The starting design is a 76-residue helical minibinder that lies against a CdiI immunity protein domain-containing protein from Acinetobacter. Its second helix covers a largely hydrophobic patch of the target, with the first and fourth helices adding further contacts. All structures and outcomes here are computed by a model, so experiments could tell a different story.

Target sequence: MTFYKEVGILFGLSEAQSEQLEKGLKSLENEFDVADDVNAESFAKKFYQQFENLIKTCGIEDCDLEALVNHLYFTQETQEIVTFIIPSFYTAGGDREIFNETYELMMAELQLEQ

Starting binder: NKVDYEHMLEYAIKYFNKYKDPGASAPMMFVILQFLKAEKVELVEKLLEVFDESGVENEFVKMSRKAYEKFIKKNS

Predicted complex (target, then binder):
């Protein structure tokens, strides 16, 4: 199943926008090999800014970014970069509630709730 | 879809070892949850060993161990 069909259609993205987003996410992943940031928070802030710039560059204007991040984590586990997107929101002063909600949703999916 | 779990493990360990601050524990926790979803228990144990060797103790480490212990108990 393609990224367009798993992600793009749900968020109203064209096939071209979806392909550009997918490739951009892979480019962000490759930056781990060349990163020279001094700490995880500094890296996460830069990563979050680059992710927002990627969204803008793809021409995605009316997307619920928080819903997209959450959906990526649950549906795109085969792409390593998606696992780091949520912590980047947390450490860059983004939406801590998405961070906690994603954890609780995964625990529920695994049937590991208290 | 073919998942490259070895690649994911490599990235998680590399990132955590580079920084080792509270922010680096959170990505590790979210990788652990994905491995539990995929039933890659041996890979989870490797990441928990990295936590143990680091001496880092925070909320994310505790949440990771709790998820692992509950998973093992449920699937034993």
């Amino acid at each position: 199943m393609t990224f367009y069909k798993e992600v793009g259609i749900l968020f109203g993205l064209s096939e071209a926008q979806s392909e550009q987003l997918e490739k951009g996410l892979k480019s962000l992943e490759n930056e781990f090999d060349v990163a020279d940031d001094v700490n995880a928070e500094s890296f996460a802030k830069k990563f979050y800014q680059q992710f927002e710039n990627l969204i803008k560059t793809c021409g995605i204007e009316d997307c619920d970014l928080e819903a997209l991040v959450n959906h990526l984590y649950f549906t795109q586990e085969t792409q390593e970069i998606v696992t780091f997107i949520i912590p980047s929101f947390y450490t860059a002063g983004g939406d801590r509630e998405i961070f906690n909600e994603t954890y609780e949703l995964m625990m529920a999916e695994l049937q590991l709730e208290q | 879809n073919k998942v490259d779990y070895e690649h994911m493990l490599e990235y998680a360990i590399k990132y955590f070892n580079k920084y080792k601050d509270p922010g680096a524990s959170a990505p590790m926790m979210f990788v652990i949850l994905q491995f539990l979803k995929a039933e890659k228990v041996e890979l989870v144990e490797k990441l928990l060993e990295v936590f143990d060797e680091s001496g880092v103790e925070n909320e994310f480490v505790k949440m990771s161990r709790k998820a692992y212990e509950k998973f093992i108990k449920k699937n034993s």

Binder Phe30 sits among target Tyr73, Ile86, Pro87 and Phe99, while binder Lys14 and Lys37 form salt bridges with target Asp33 and Glu109, respectively. Each candidate is made from the running best and compared with it.

## Candidate 1: Leu36Pro

Problem: Binder Leu36, in helix 2, only grazes target Leu110. What happens with proline there?

Solution: The mutation is predicted to be severely damaging, and the model finds no reliable bound arrangement. Proline lacks a backbone amide hydrogen and probably distorts this central helix.

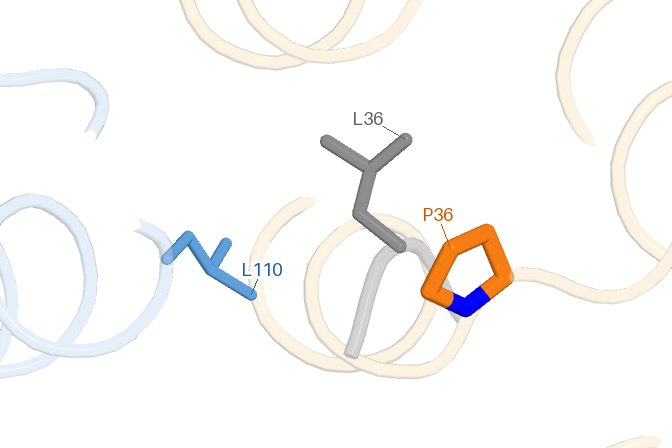
Leu36Pro overlaid on the earlier pose near target Leu110, with the old side chain gray, the new one orange and target residues blue. In every panel, a dashed line is a polar contact in that particular model; the text follows the consensus of the predictions, so the two can differ.

## Candidate 2: Leu33Trp

Problem: Binder Leu33, in helix 2, rests against target Tyr103 and Met106. How does tryptophan compare?

Solution: This candidate is less likely to bind, by the model, and its placement is uncertain. The indole ring may be too bulky for the space.

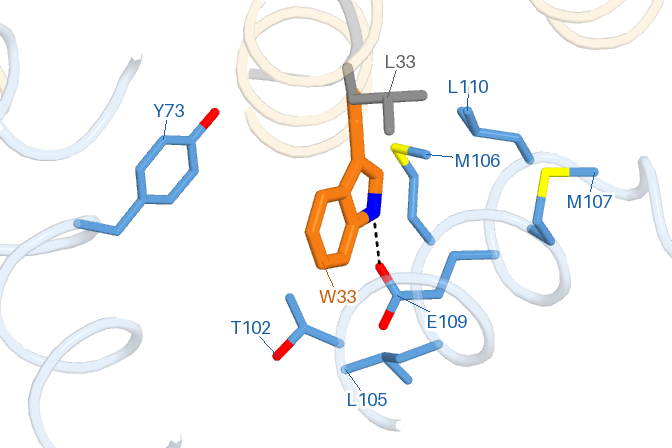
Leu33Trp with target Tyr73, Met106 and Leu110.

## Candidate 3: Phe30Leu and Lys37Phe

Problem: In helix 2, binder Phe30 fills the hydrophobic patch and Lys37 pairs with target Glu109. What do leucine and phenylalanine do in their places?

Solution: Together they are predicted to diminish binding. Binder Leu30 no longer reaches target Ile86, Thr102 or Tyr103, and binder Phe37 keeps lysine's packing but loses its salt bridge and hydrogen bond. Either loss could be responsible.

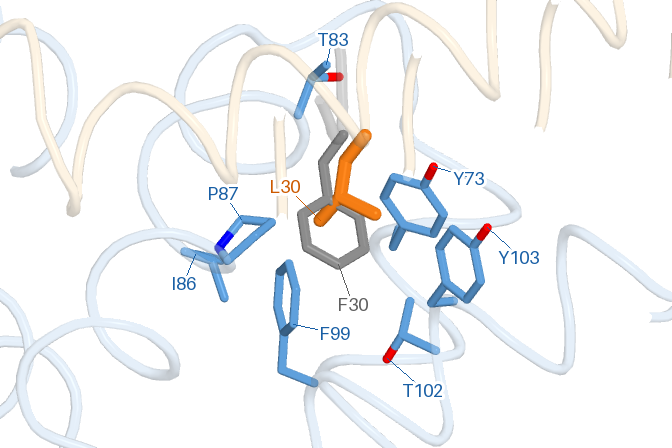
Phe30Leu among target Tyr73, Ile86, Pro87 and Phe99.

## Candidate 4: Lys14Leu and Leu33Phe

Problem: Binder Lys14, in helix 1, pairs with target Asp33, and binder Leu33 meets target Tyr103 and Met106. What if they become leucine and phenylalanine?

Solution: Predicted binding diminishes sharply, leaving no dependable pose. Lost charge, crowding by the new ring, or both may contribute.

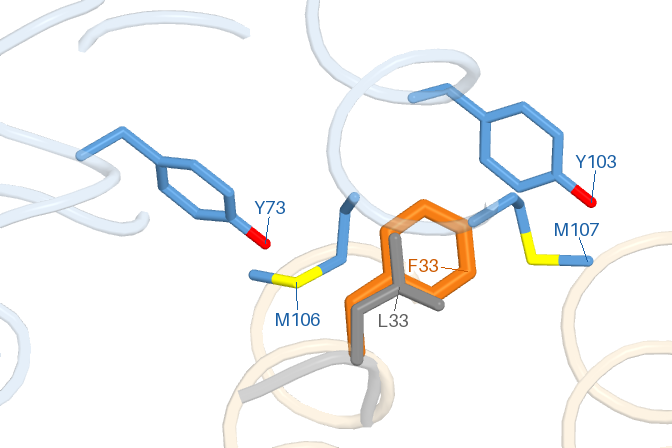
Leu33Phe overlaid on the earlier pose near target Tyr103 and Met106.

## Candidate 5: Gln34Arg

Problem: Binder Gln34, in helix 2, touches target Tyr73 and hydrogen-bonds to its backbone. How does arginine fare?

Solution: The mutation is predicted to be advantageous and enters the running best. Arg34 keeps those contacts and reaches target Glu77, which also gains a salt bridge with binder Lys37. A longer, positive side chain plausibly suits this acidic spot.

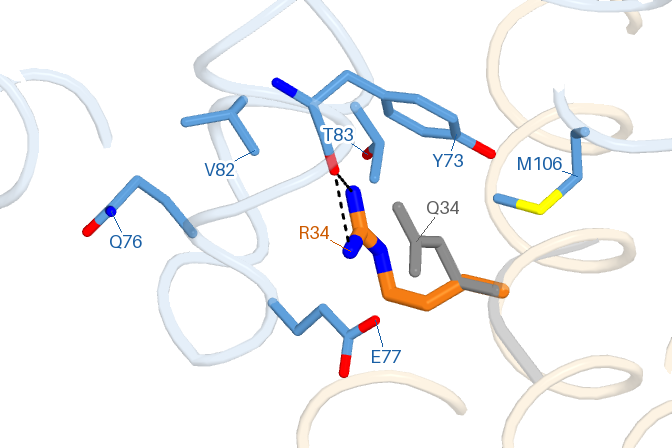
Gln34Arg with target Tyr73, Glu77 and Thr83.

## Candidate 6: His7Met and Lys14Leu

Problem: In helix 1, binder His7 hydrogen-bonds to target Glu80, while binder Lys14 now only brushes target Asp33. What follows if they become methionine and leucine?

Solution: The pair is far less likely to bind, by the model, which cannot place it confidently. Hydrophobic side chains may be poor partners for these carboxylates, though the two effects cannot be separated.

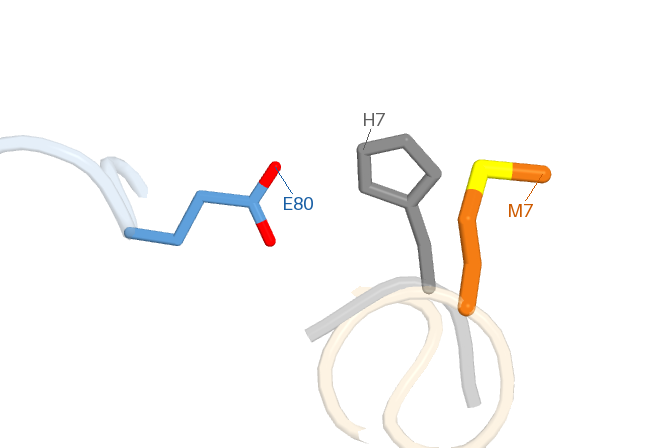
His7Met overlaid on the earlier pose beside target Glu80.

## Candidate 7: Lys14Ser

Problem: Binder Lys14 makes only glancing contact with target Asp33. What does changing it alone to serine do?

Solution: Serine is predicted to be highly damaging, and no clear pose emerges. The faint contact does not explain this, though longer-range attraction to the acidic target might.

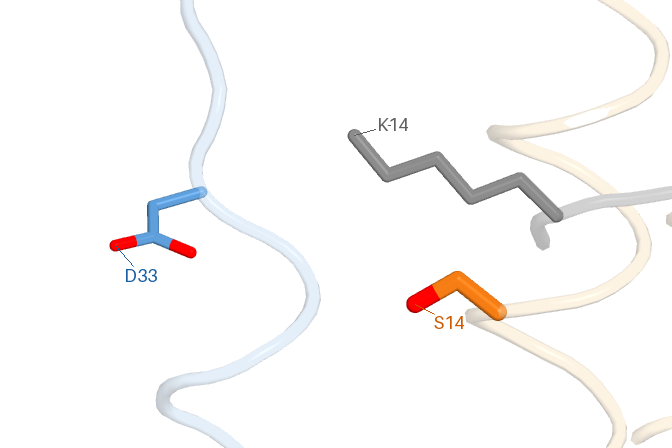
Lys14Ser beside target Asp33.

## Candidate 8: Phe60His and Ala67Gly

Problem: In helix 4, binder Phe60 lies against target Arg96 and Phe99, and binder Ala67 against target Met107. How do histidine and glycine compare?

Solution: They are predicted to diminish binding greatly, with no trustworthy placement. Histidine is more polar and glycine tends to loosen helices, so either could undermine this flank.

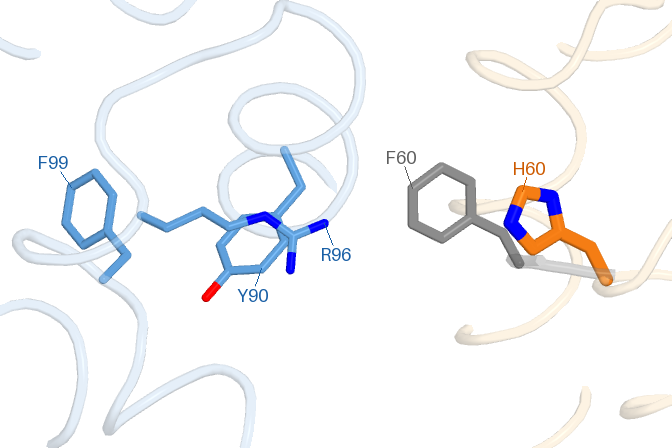
Phe60His with target Tyr90, Arg96 and Phe99.

## Candidate 9: Met8Tyr

Problem: Binder Met8, in helix 1, leans on target Glu80. What does tyrosine do here?

Solution: By the model, binding becomes much less likely and the pose is unresolved. A rigid ring may not fit where flexible methionine does.

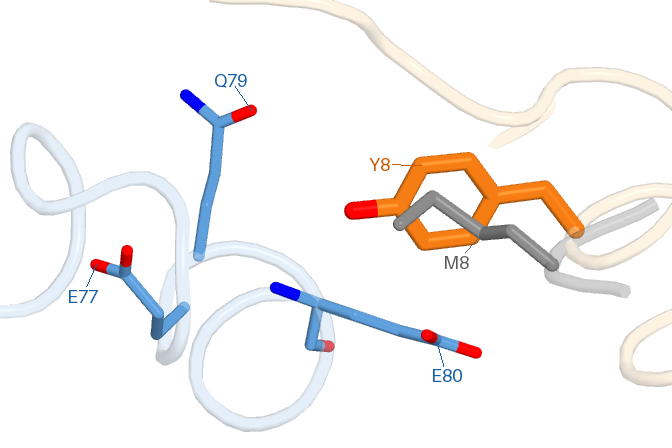
Met8Tyr near target Glu77, Gln79 and Glu80.

## Candidate 10: Asn1Ser and Glu49Lys

Problem: The binder's terminal Asn1 skims target Thr78, and its Glu49, in helix 3, has no lasting target contact. What comes of serine and lysine there?

Solution: The pair is predicted to boost binding, and both mutations are carried forward. Neither position gains a contact, although binder Phe60 now meets target Tyr90. Local contacts explain little, but a more positive binder may suit the acidic target.

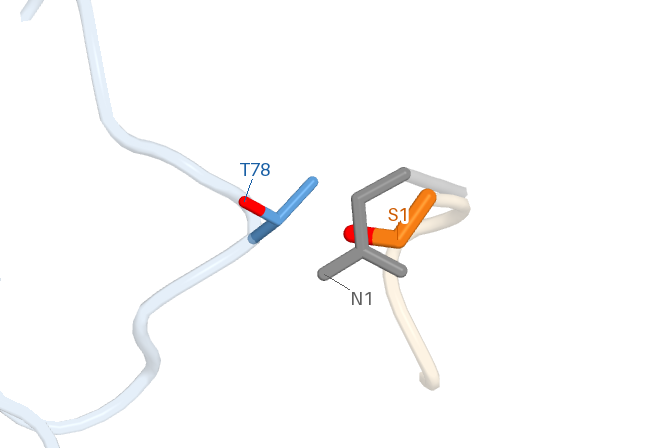
Asn1Ser beside target Thr78.

## Candidate 11: Tyr11Ala

Problem: Binder Tyr11, in helix 1, currently rests on target Asp33. What is the effect of alanine?

Solution: The predicted effect is very damaging, and the binder has no settled position. Removing the ring probably leaves a gap between helix 1 and the target.

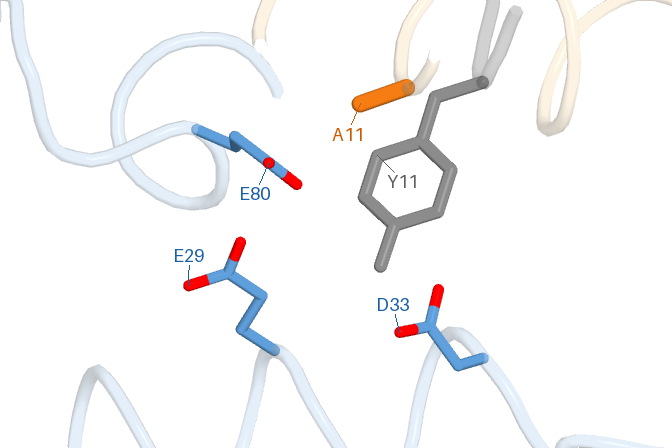
Tyr11Ala with target Glu29, Asp33 and Glu80.

## Candidate 12: Met8Ala and Ala24Leu

Problem: Binder Met8 contacts target Glu80, and binder Ala24, in helix 2, just reaches target Ala40. What if the first shrinks to alanine and the second grows to leucine?

Solution: This candidate is much less likely to bind, by the model, and lacks a convincing pose. Lost packing at position 8 and crowding at 24 are both plausible causes.

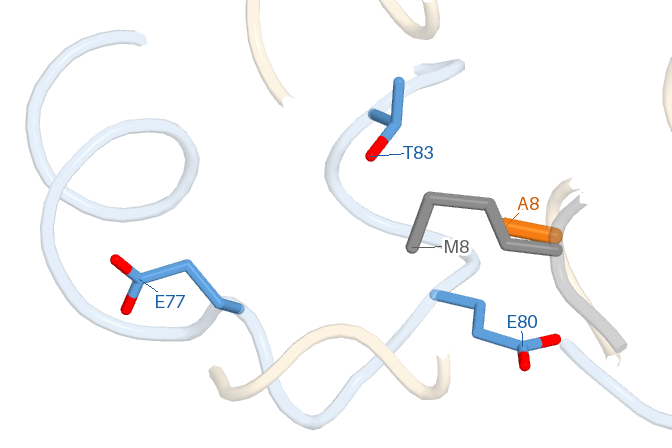
Met8Ala overlaid on the earlier pose near target Glu77, Glu80 and Thr83.

## Candidate 13: Tyr15Phe and Pro27Ile

Problem: Binder Tyr15, in helix 1, nestles among target Phe32, Phe43 and Phe84. Binder Pro27, in helix 2, meets target Phe84 and Pro87. How do phenylalanine and isoleucine fare?

Solution: The combination is predicted to be advantageous and becomes the running best. Binder Phe15 trades target Phe84 for Ala40, binder Ile27 keeps proline's partners, and binder Val31 gains target Phe84. Shedding a hydroxyl in nonpolar surroundings may help, as may replacing a helical proline, but neither change is tested alone.

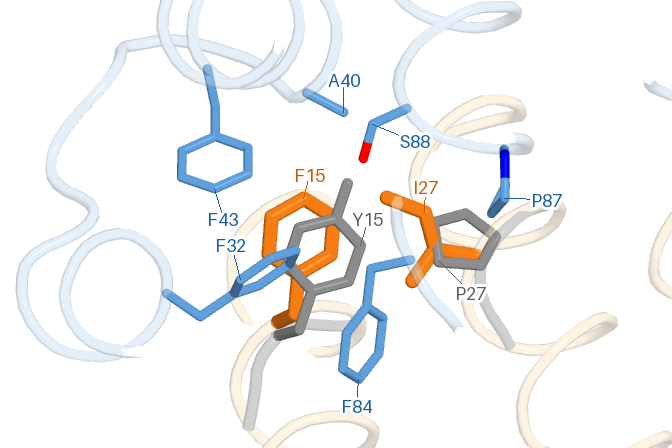
Tyr15Phe and Pro27Ile with target Phe32, Ala40, Phe43, Phe84 and Pro87.

## Candidate 14: Arg34Val

Problem: Binder Arg34 now forms a salt bridge with target Glu77 and hydrogen-bonds to target Thr83 and the Tyr73 backbone. What happens with valine?

Solution: Valine is predicted to diminish binding substantially. It touches target Tyr73, Gln79 and Thr83 but makes none of those polar bonds, which likely accounts for the drop.

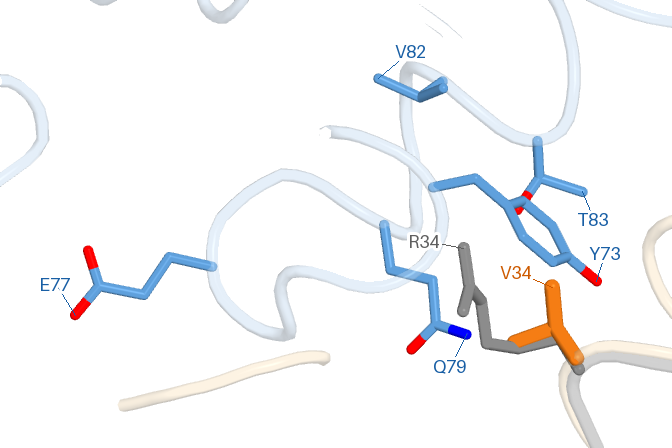
Arg34Val with target Tyr73, Glu77, Gln79 and Thr83.

## Candidate 15: Lys14Trp

Problem: Binder Lys14 still only grazes target Asp33. How does a large aromatic side chain do?

Solution: Tryptophan is predicted to be strongly damaging, with no reliable docking. Since small serine also fares poorly, the missing positive charge is a likelier cause than size.

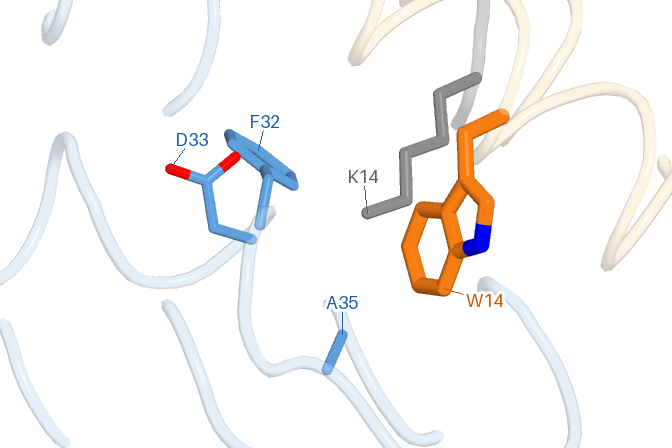
Lys14Trp near target Phe32, Asp33 and Ala35.

## Candidate 16: Ala26Trp

Problem: Binder Ala26, in helix 2, sits against target Phe99. What does tryptophan change?

Solution: Binding is far less likely, by the model. The ring adds contacts with target Tyr90, Thr91 and Arg96, but binder Phe60 loses target Tyr90 and Arg96, and binder Glu59 loses its salt bridge to that arginine. Tryptophan appears to displace helix 4 from these partners.

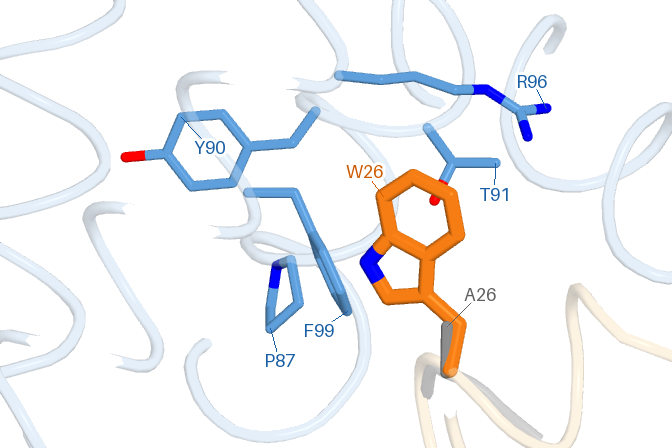
Ala26Trp with target Tyr90, Thr91, Arg96 and Phe99.

## Candidate 17: Met29Leu

Problem: Binder Met29, in helix 2, lies against target Phe99 and Tyr103. How does leucine compare?

Solution: Leucine is predicted to boost binding and is kept. It touches the same residues, so contacts alone do not explain the gain. Its less flexible side chain may cost less to fix in place.

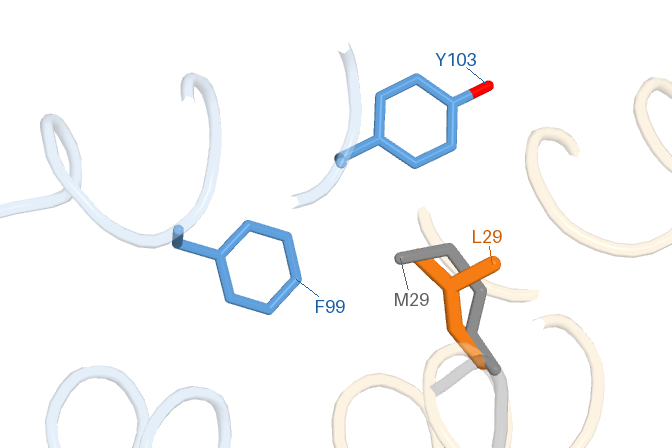
Met29Leu with target Phe99 and Tyr103.

## The final design

Candidate 17 is the overall best, carrying Asn1Ser, Tyr15Phe, Pro27Ile, Met29Leu, Gln34Arg and Glu49Lys. By the model, it is far more likely to bind than the starting design, and its interface is predicted with confidence.

Final binder: SKVDYEHMLEYAIKFFNKYKDPGASAIMLFVILRFLKAEKVELVEKLLKVFDESGVENEFVKMSRKAYEKFIKKNS

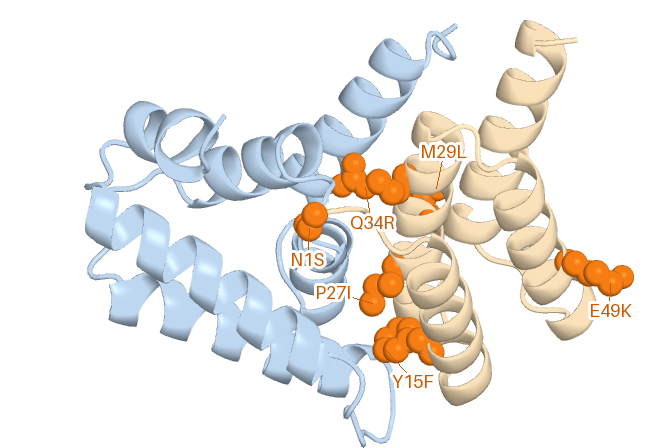
The final complex, with the target pale blue, the binder pale orange and side chains that differ from the start as orange spheres.

## What this target wants

The predictions favor an unbroken binder helix 2 with a closely fitted hydrophobic face: small Ala26, aliphatic Ile27, Leu29 and Leu33, and aromatic Phe30. These cover the target surface around Pro87, Phe99 and Tyr103. Binder Met8, Tyr11, Phe15 and Phe60 extend the packing from the neighboring helices.

Around that core, the predictions favor positive side chains near the target's acids. The clearest cases are binder Arg34 at target Glu77 and binder Lys14 near target Asp33. Binder Lys37 and the hydrogen-bonding His7 also look worth keeping, although they are changed only alongside other mutations.

The changes to avoid in the binder are proline at position 36, large rings at 8, 26 or 33, trimming Tyr11 to alanine, and removing the charge at 14 or 34. Even a residue that hardly touches the target can matter greatly to predicted binding.